The target is a STAS domain-containing protein from Balneolaceae, and the sequence used here may be just one domain of it. The site lies where a helix runs out into a loop, next to the end of a strand, and the binder is a 122-residue nanobody (VHH). All structures and binding outcomes below were computed predictions, with nothing measured in an assay.

Target sequence: MNIIDTHKEGQVLSVTIHSHFNLRTKNKIESRLTPGINKLTINLINCNFIDSEGVIFLHEWLKSGNDLLLKKPPPIFFEILEILELDDLWDLENIIIN

Starting nanobody: QVQLVESGGGLVQAGGSLRLSCAASGLTFSSYNLGWFRQAPGKEREFVAAIDLEGEPDYADSVKGRFTISRDNSKNTQYLQMNSLKPEDTAVYYCAALNALLDEFGGRTIYWGQGTQVTVSS

The two are predicted to dock like this:
Amino acid sequence: MNIIDTHKEGQVLSVTIHSHFNLRTKNKIESRLTPGINKLTINLINCNFIDSEGVIFLHEWLKSGNDLLLKKPPPIFFEILEILELDDLWDLENIIIN
Amino acid sequence: QVQLVESGGGLVQAGGSLRLSCAASGLTFSSYNLGWFRQAPGKEREFVAAIDLEGEPDYADSVKGRFTISRDNSKNTQYLQMNSLKPEDTAVYYCAALNALLDEFGGRTIYWGQGTQVTVSS
Repeated sequence: MNIIDTHKEGQVLSVTIHSHFNLRTKNKIESRLTPGINKLTINLINCNFIDSEGVIFLHEWLKSGNDLLLKKPPPIFFEILEILELDDLWDLENIIIN
Repeated sequence: QVQLVESGGGLVQAGGSLRLSCAASGLTFSSYNLGWFRQAPGKEREFVAAIDLEGEPDYADSVKGRFTISRDNSKNTQYLQMNSLKPEDTAVYYCAALNALLDEFGGRTIYWGQGTQVTVSS
């Protein structure tokens, strides 16, 4: 079973995560992040869990000045953002799509 | 101490070919996503080519079909084969390496070489 599917076009890496967004999934995404990529689009429709490794990775991605789109993040994602006090730092309206 | 050293640049006639090399010390390319960028006078540094840990290459539209990136992890070296060169390819070419093994300790650090000049005459 593939834990993620990826596709690159231009400077965009598109990812679909099929189970958990955790350290293993983060590492697979990072193995595809070449120096020219500046936008990450992550489809979370099939992702039922994200942990702090996943959220911290996305935070560092945004801190580096890159673009992020998240499709259908699971409810736990928003709980972790609030706990980590990131919900006020992220431009959620422009990052999250449904 | 991390050091990336480019070589193989020079002067070439339009339509010609060059092969750039980038050798690394102080890091092991097998753990890095690699790339090439270029900067022409008065312009911002622009993406040229990249190759990831999966061995999948990616190219800027302006060089697709003419340039080929490759890596040889046993020699700690990456290469850019540049064919059908045009005057518009004239630039300083920079080797880049991004650590794909970074975890809770690091951000996204890109290591850069010093650059090698490529000049394509018409």

Numbering is sequential along each chain and follows no antibody scheme. In the starting model, the target's Thr34, Pro35 and Gly36 rested against a nonpolar patch made by binder Phe37, Phe47, Ala50, Ala96 and Leu98. Binder Asn33 hydrogen-bonded to the backbone of target Glu30 and Leu33, while binder Asp52 and Glu54 paired with the target's basic Lys8, Lys28 and Arg32.

## Variant 1

The interaction made by the L102S variant was predicted to gain strength over the starting design, making it the incumbent. In CDR3, Leu102 had only grazed target Lys26 and Glu30, and the serine made no consistent contact. No new bond explains the gain, though a small polar residue may suit a spot beside two charged side chains better than a greasy one.

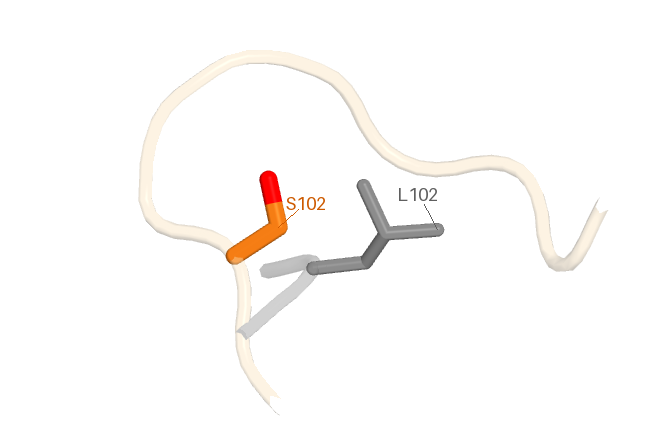
L102S, with no target residue near enough to draw; close-ups show the old side chain in gray, the new one in orange and target residues in blue. Each close-up shows one of several predicted models, with close polar atoms joined by dashes; the description keeps to bonds found in a majority of the models.

## Variant 2

G35I+L101W+R108N left the nanobody a much weaker predicted binder, with no reliable placement on the target. In the incumbent, CDR1 Gly35 lay at the edge of target Pro35, CDR3 Leu101 brushed target Asn27 and Glu30, and CDR3 Arg108 formed a salt bridge with that glutamate. Asparagine cannot supply the charge, and isoleucine may have crowded the proline, but these effects could not be separated from that of the tryptophan.

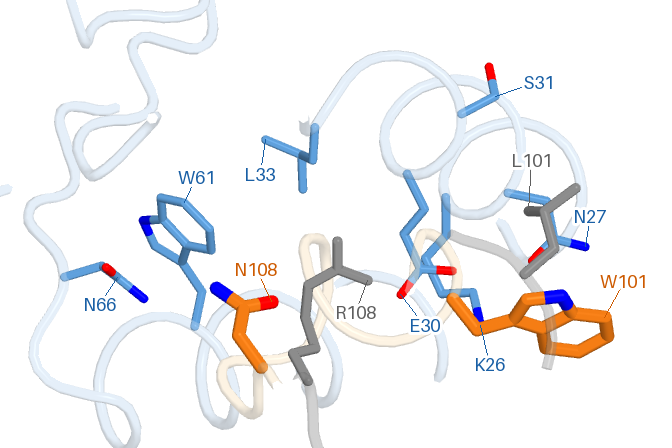
R108N and L101W laid onto the incumbent's pose, near target Asn27, Glu30, Ser31 and Trp61.

## Variant 3

Following G35F+A50Y+A100N+R108Y, the nanobody was predicted to bind far more weakly, and its position became uncertain. CDR2 Ala50 had rested on target Thr34, and CDR3 Ala100 had lightly met target Glu30 and Ser31. Aromatic rings at binder positions 35 and 50 plausibly took up room that the target loop needed. Tyrosine also removed the charge with which binder Arg108 had paired with target Glu30.

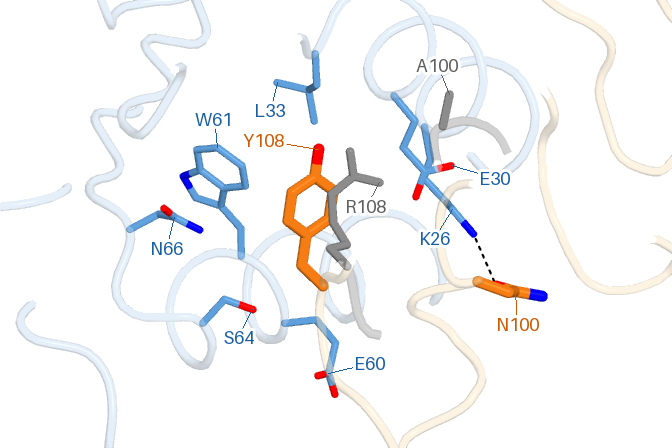
R108Y and A100N, with target Lys26, Glu30, Leu33, Glu60 and Trp61.

## Variant 4

The binder with G35A+A96V+L98V was a much weaker predicted hit than the incumbent. Ala35 in CDR1 now packed against target Pro35, both CDR3 valines kept their predecessors' contact with that ring, and binder Arg108 gained a hydrogen bond to the backbone of target Leu33. These contacts do not explain the loss. Perhaps the added methyl and the beta-branched valines touched the proline while fitting its shape poorly.

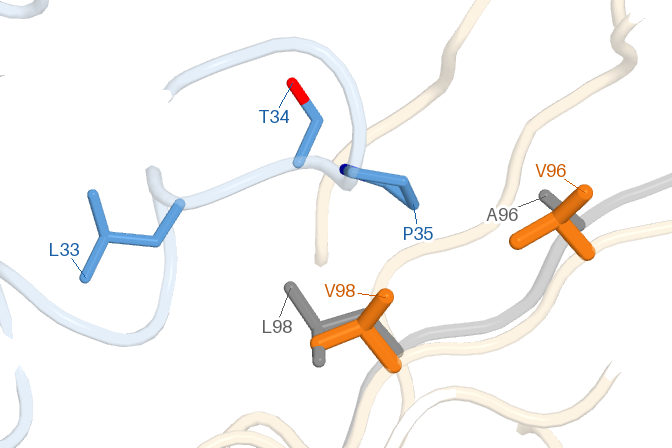
L98V and A96V beside target Leu33, Thr34 and Pro35.

## Variant 5

Once I51V+D52L+E54I was introduced in CDR2, the modelled interaction weakened sharply, leaving no dependable pose. Binder Ile51 had hardly touched target Thr34, but Asp52 had formed salt bridges with target Lys8 and Arg32. Binder Glu54 had paired with target Lys28, hydrogen-bonded to Ser31 and leaned on Arg32. Presenting hydrocarbon to this basic patch in place of two carboxylates is the likely cause, although neither acid was removed alone.

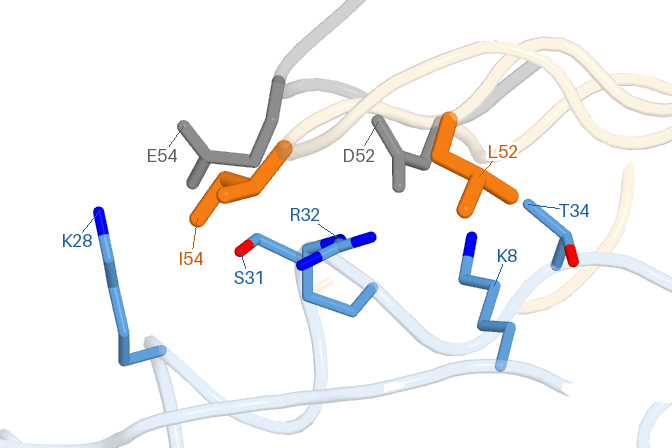
D52L and E54I overlaid on the incumbent's pose, facing target Lys8, Lys28, Ser31 and Arg32.

## Variant 6

The model suggested that E54D+D58N+D103G enhanced recognition of the target, and all three edits joined L102S in the incumbent. CDR2 Asp58 had only skimmed target Lys8. Asn58 packed against that lysine and hydrogen-bonded to target Thr34 and the Gly10 backbone, which suits an amide able to both donate and accept.

The shorter binder Asp54 traded the glutamate's contacts for a salt bridge with target Arg32, while CDR3 position 103 had no lasting contact either way. Binder Asn33 moved a backbone-directed hydrogen bond from target Glu30 to Ser31, and binder Phe47 reached target Gln11. On the other hand, binder Leu53 lost its backbone bond to target Ser31, binder Asp52 stopped packing against target Arg32, and binder Asp61 approached the like-charged target Glu9. Asn58 is a plausible contributor, but the gain belongs to the set.

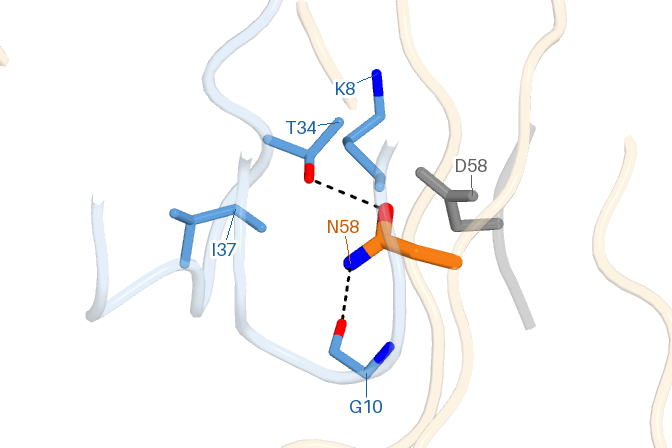
D58N among target Lys8, Gly10, Thr34 and Ile37.

## Variant 7

The E104S variant kept about the predicted strength of the incumbent and was not carried forward. CDR3 Glu104 had made glancing contact with target Lys26, and the serine did likewise with target Leu23 and Lys26. The opposite charges had not formed a salt bridge, which may be why the acid was dispensable.

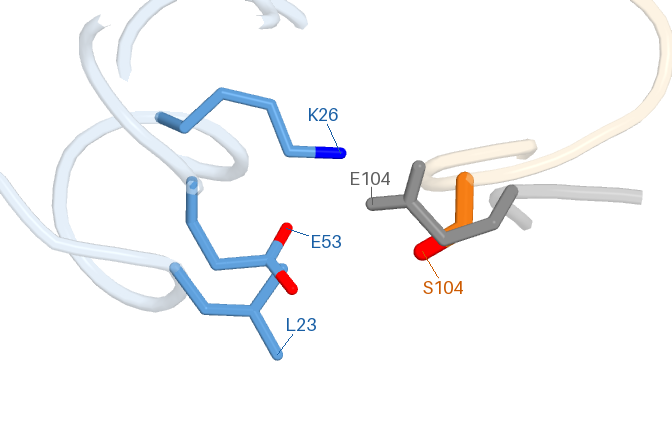
E104S with target Leu23, Lys26 and Glu53.

## Variant 8

N58K+Y59Q+S102D+R108K made a far weaker binder in the prediction, one that could not be placed with confidence. Lysine replaced the hydrogen-bonding binder Asn58 with a positive charge beside target Lys8, and binder Asp102 put a negative charge near target Glu30, so repulsion is plausible at both spots. Binder Arg108 had by now been packing against target Leu33 and bonding to its backbone, a geometry lysine may not reproduce. CDR2 Tyr59 had merely brushed target Gly10.

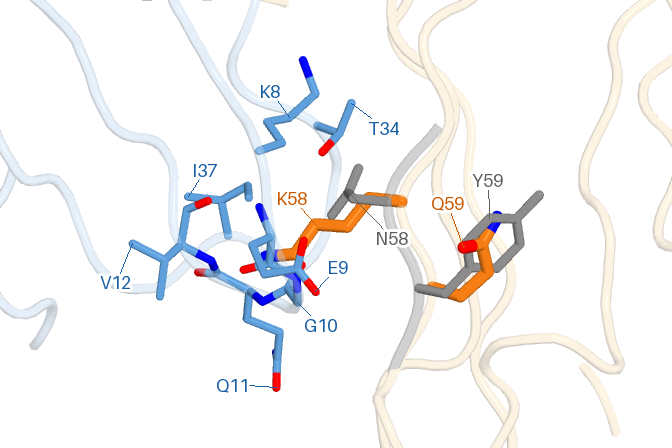
N58K and Y59Q laid onto the incumbent's pose, near target Lys8, Glu9, Gly10 and Thr34.

## Variant 9

Following L98F, the nanobody was expected to bind much more weakly. CDR3 Leu98 had sat against target Pro35, whereas the phenylalanine met target Ser31 in a different pose. This single edit showed that hydrophobicity was not enough here: the larger, rigid ring probably could not fit beside the proline.

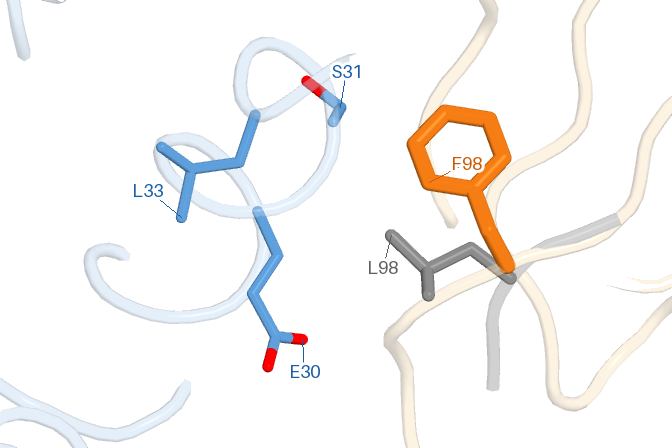
L98F with the old binder laid onto the new pose, beside target Glu30, Ser31 and Leu33.

## Variant 10

With L34F+A50W+Y59R, the binder was a far weaker computed hit and had no trustworthy pose. CDR1 Leu34 and CDR2 Tyr59 had been marginal neighbors of target Pro35 and Gly10, respectively, while binder Ala50 lay directly against target Thr34. As with the earlier tyrosine, a large ring at position 50 may have obstructed the loop. Position 34 usually points into a nanobody's core, so phenylalanine could also have disturbed the fold.

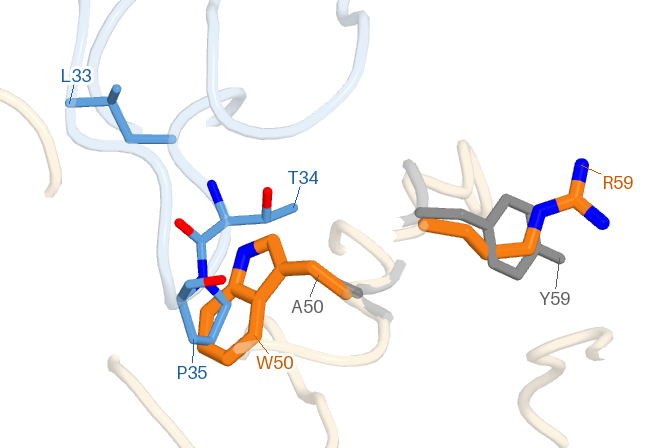
A50W and Y59R overlaid on the incumbent's pose, with target Leu33, Thr34 and Pro35.

## Variant 11

Once Y59K+L98T+E104A+R108Y was introduced, the predicted interaction weakened. Binder Lys59 still only grazed target Gly10, and Ala104 had no steady partner. Binder Thr98 stayed on target Pro35, while Tyr108 gave up the arginine's hold on target Leu33 to hydrogen-bond with target Glu30 and lie against Phe57 and Glu60.

Binder Asn33, Asp52 and Ala96 also regained contacts with target Glu30, Arg32 and Pro35, respectively. Those additions may not have made up for the lost Leu33 backbone bond and a smaller, more polar neighbor for the proline.

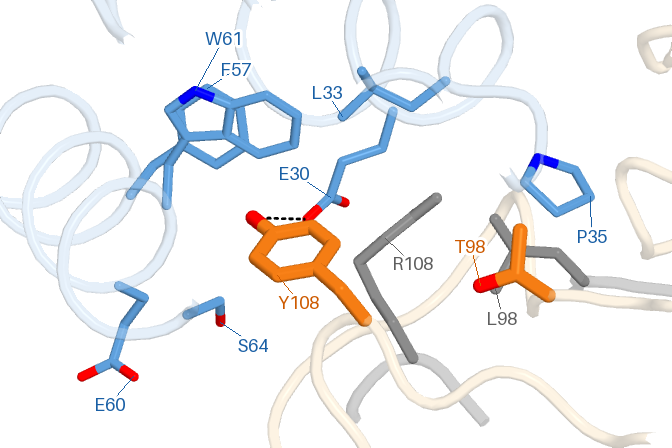
R108Y and L98T with target Glu30, Leu33, Pro35, Phe57 and Glu60.

## Variant 12

The model suggested that N58V hindered recognition of the target. Valine packed against target Lys8 and Gly10 but could not make the asparagine's hydrogen bonds to target Gly10 and Thr34. The binder's framework Lys64 also lost a salt bridge with target Glu9.

Binder Asp61 no longer lay close to that glutamate, and binder Asn33, Leu53 and Ala96 gained contacts, yet the balance was unfavorable. This isolated edit supports a role for the amide's hydrogen bonds at position 58.

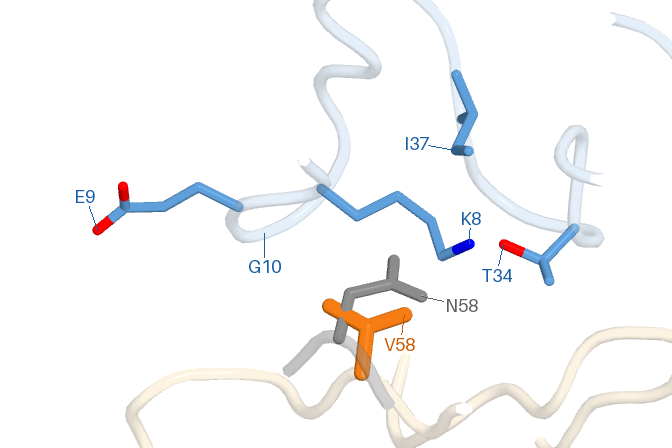
N58V among target Lys8, Glu9, Gly10 and Thr34.

## Variant 13

The interaction made by the S31N+L53I+L101F+G107R variant gained predicted strength, and it became the incumbent. CDR2 Ile53 and CDR3 Phe101 both packed against target Ser31, where the leucines had made little or no contact. Binder positions 31 in CDR1 and 107 in CDR3 had no persistent partner before or after.

Binder Ala100 gained a backbone-to-backbone hydrogen bond with target Ser31, and binder Asn33 and Arg108 both bonded to the backbone of target Glu30. Closer packing around the helix end may have helped these groups reach its exposed backbone, though no edit can be credited alone.

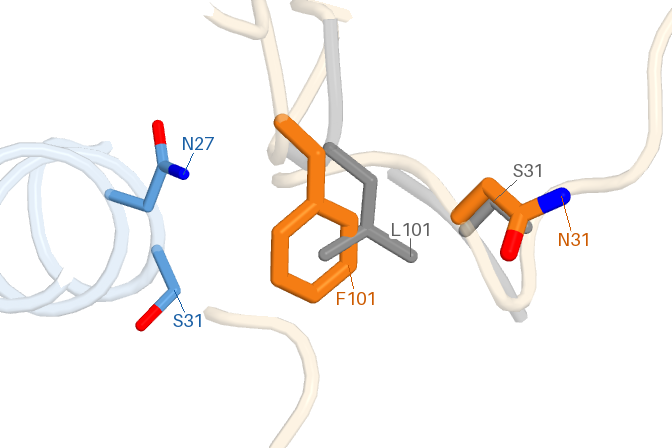
The binder's L101F and S31N edits, with target Asn27 and Ser31.

## Variant 14

L98F, applied to the new incumbent, left it a much weaker predicted binder. Binder Leu98 had still rested on target Pro35, and this time phenylalanine gave no credible pose at all. The added contacts around the helix apparently could not offset a poor fit at the proline.

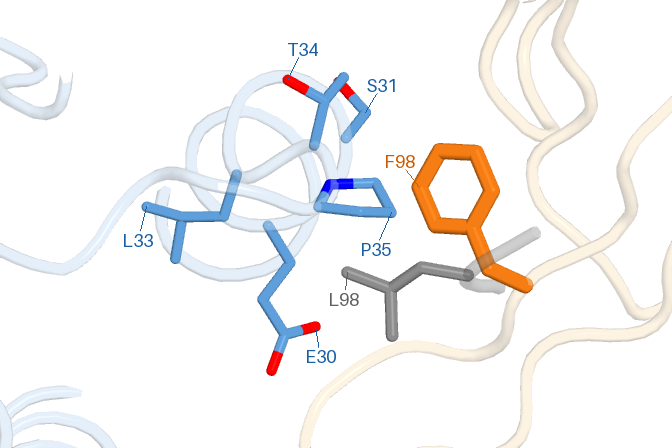
L98F near target Glu30, Ser31, Leu33, Thr34 and Pro35.

## Variant 15

Following A50T+L98G+F101W, the nanobody bound far more weakly in the model and took a different pose. Binder Gly98 lost the contact with target Pro35, and Thr50 left target Thr34 to hydrogen-bond with the target's Ser31 backbone. Binder Trp101 packed along target Ser31, Leu33 and Thr34 and bonded to the backbone of the first two. Those contacts belonged to a rearranged complex, and probably could not replace the original seat for the loop.

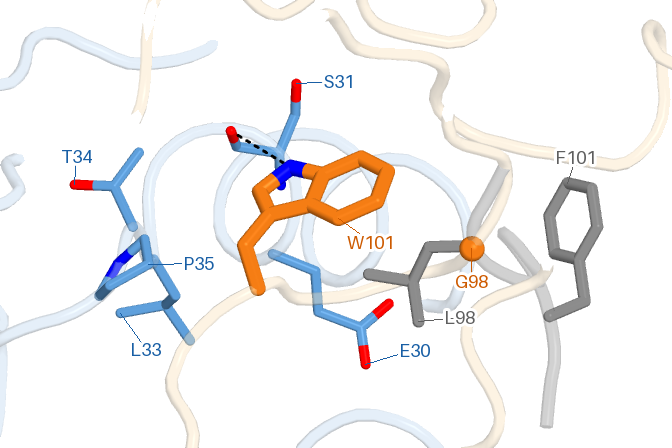
F101W and L98G with the old binder laid onto the new pose, beside target Ser31, Leu33, Thr34 and Pro35.

## Variant 16

The binder with G35A+D52V+L98F+A100M was predicted to be a much weaker hit, with no settled placement. It included L98F, already damaging alone, and added a methyl at binder position 35, also near target Pro35. Valine removed the charge that paired binder Asp52 with target Lys8 and Arg32. Binder Ala100 had bonded to target Ser31 through its backbone, so the methionine's effect is unclear.

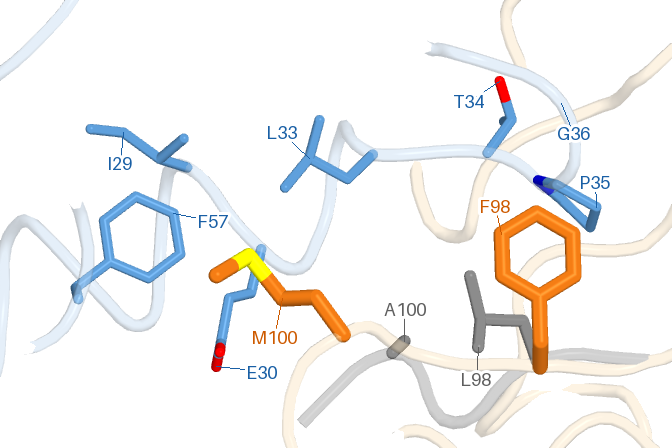
A100M and L98F laid onto the incumbent's pose, near target Glu30, Leu33, Thr34 and Pro35.

## The resulting design

The best design overall was variant 13, predicted to bind far better than the start. It carried S31N+L53I+E54D+D58N+L101F+L102S+D103G+G107R, and its interface was modelled with confidence.

Final nanobody: QVQLVESGGGLVQAGGSLRLSCAASGLTFSNYNLGWFRQAPGKEREFVAAIDIDGEPNYADSVKGRFTISRDNSKNTQYLQMNSLKPEDTAVYYCAALNAFSGEFGRRTIYWGQGTQVTVSS

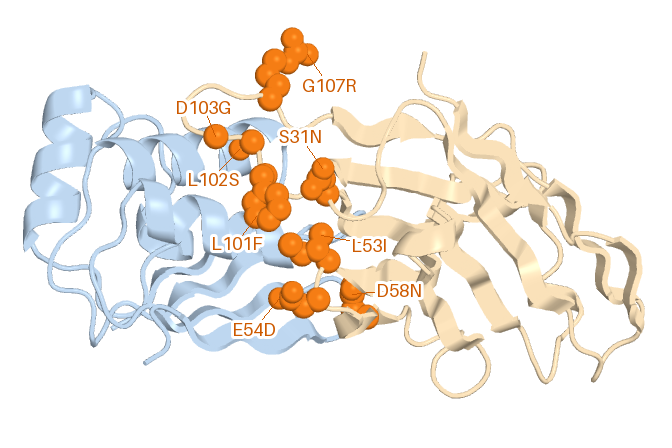
The whole final complex, with the target in pale blue, the binder in pale orange and side chains that differ from the start as orange spheres.

The predictions favored a close-fitting nonpolar seat for the target's Thr34, Pro35 and Gly36, built from binder Ala50, Leu98 and Phe37, with Gly35 leaving room. Beside it, they favored acids at binder positions 52 and 54 facing the target's Lys8 and Arg32 patch, and a hydrogen-bonding asparagine at 58. Framework Phe47 and Lys64 added contacts with target Gln11 and Glu9. At the helix end, the preferred binder reached the target backbone through Asn33, Ala100 and Arg108 and packed Ile53 and Phe101 against target Ser31. Its small, polar Ser102 ended up hydrogen-bonded to target Lys26 and Glu30.

The clearest things to avoid, each tested alone, were phenylalanine at binder position 98 and valine at 58. Combined edits also argued, less directly, against shrinking Leu98, enlarging Gly35 or Ala50, making the CDR2 acids hydrophobic, replacing Arg108 or setting like charges face to face. Extra contacts did not rescue variants that reshaped the seat for the target's proline.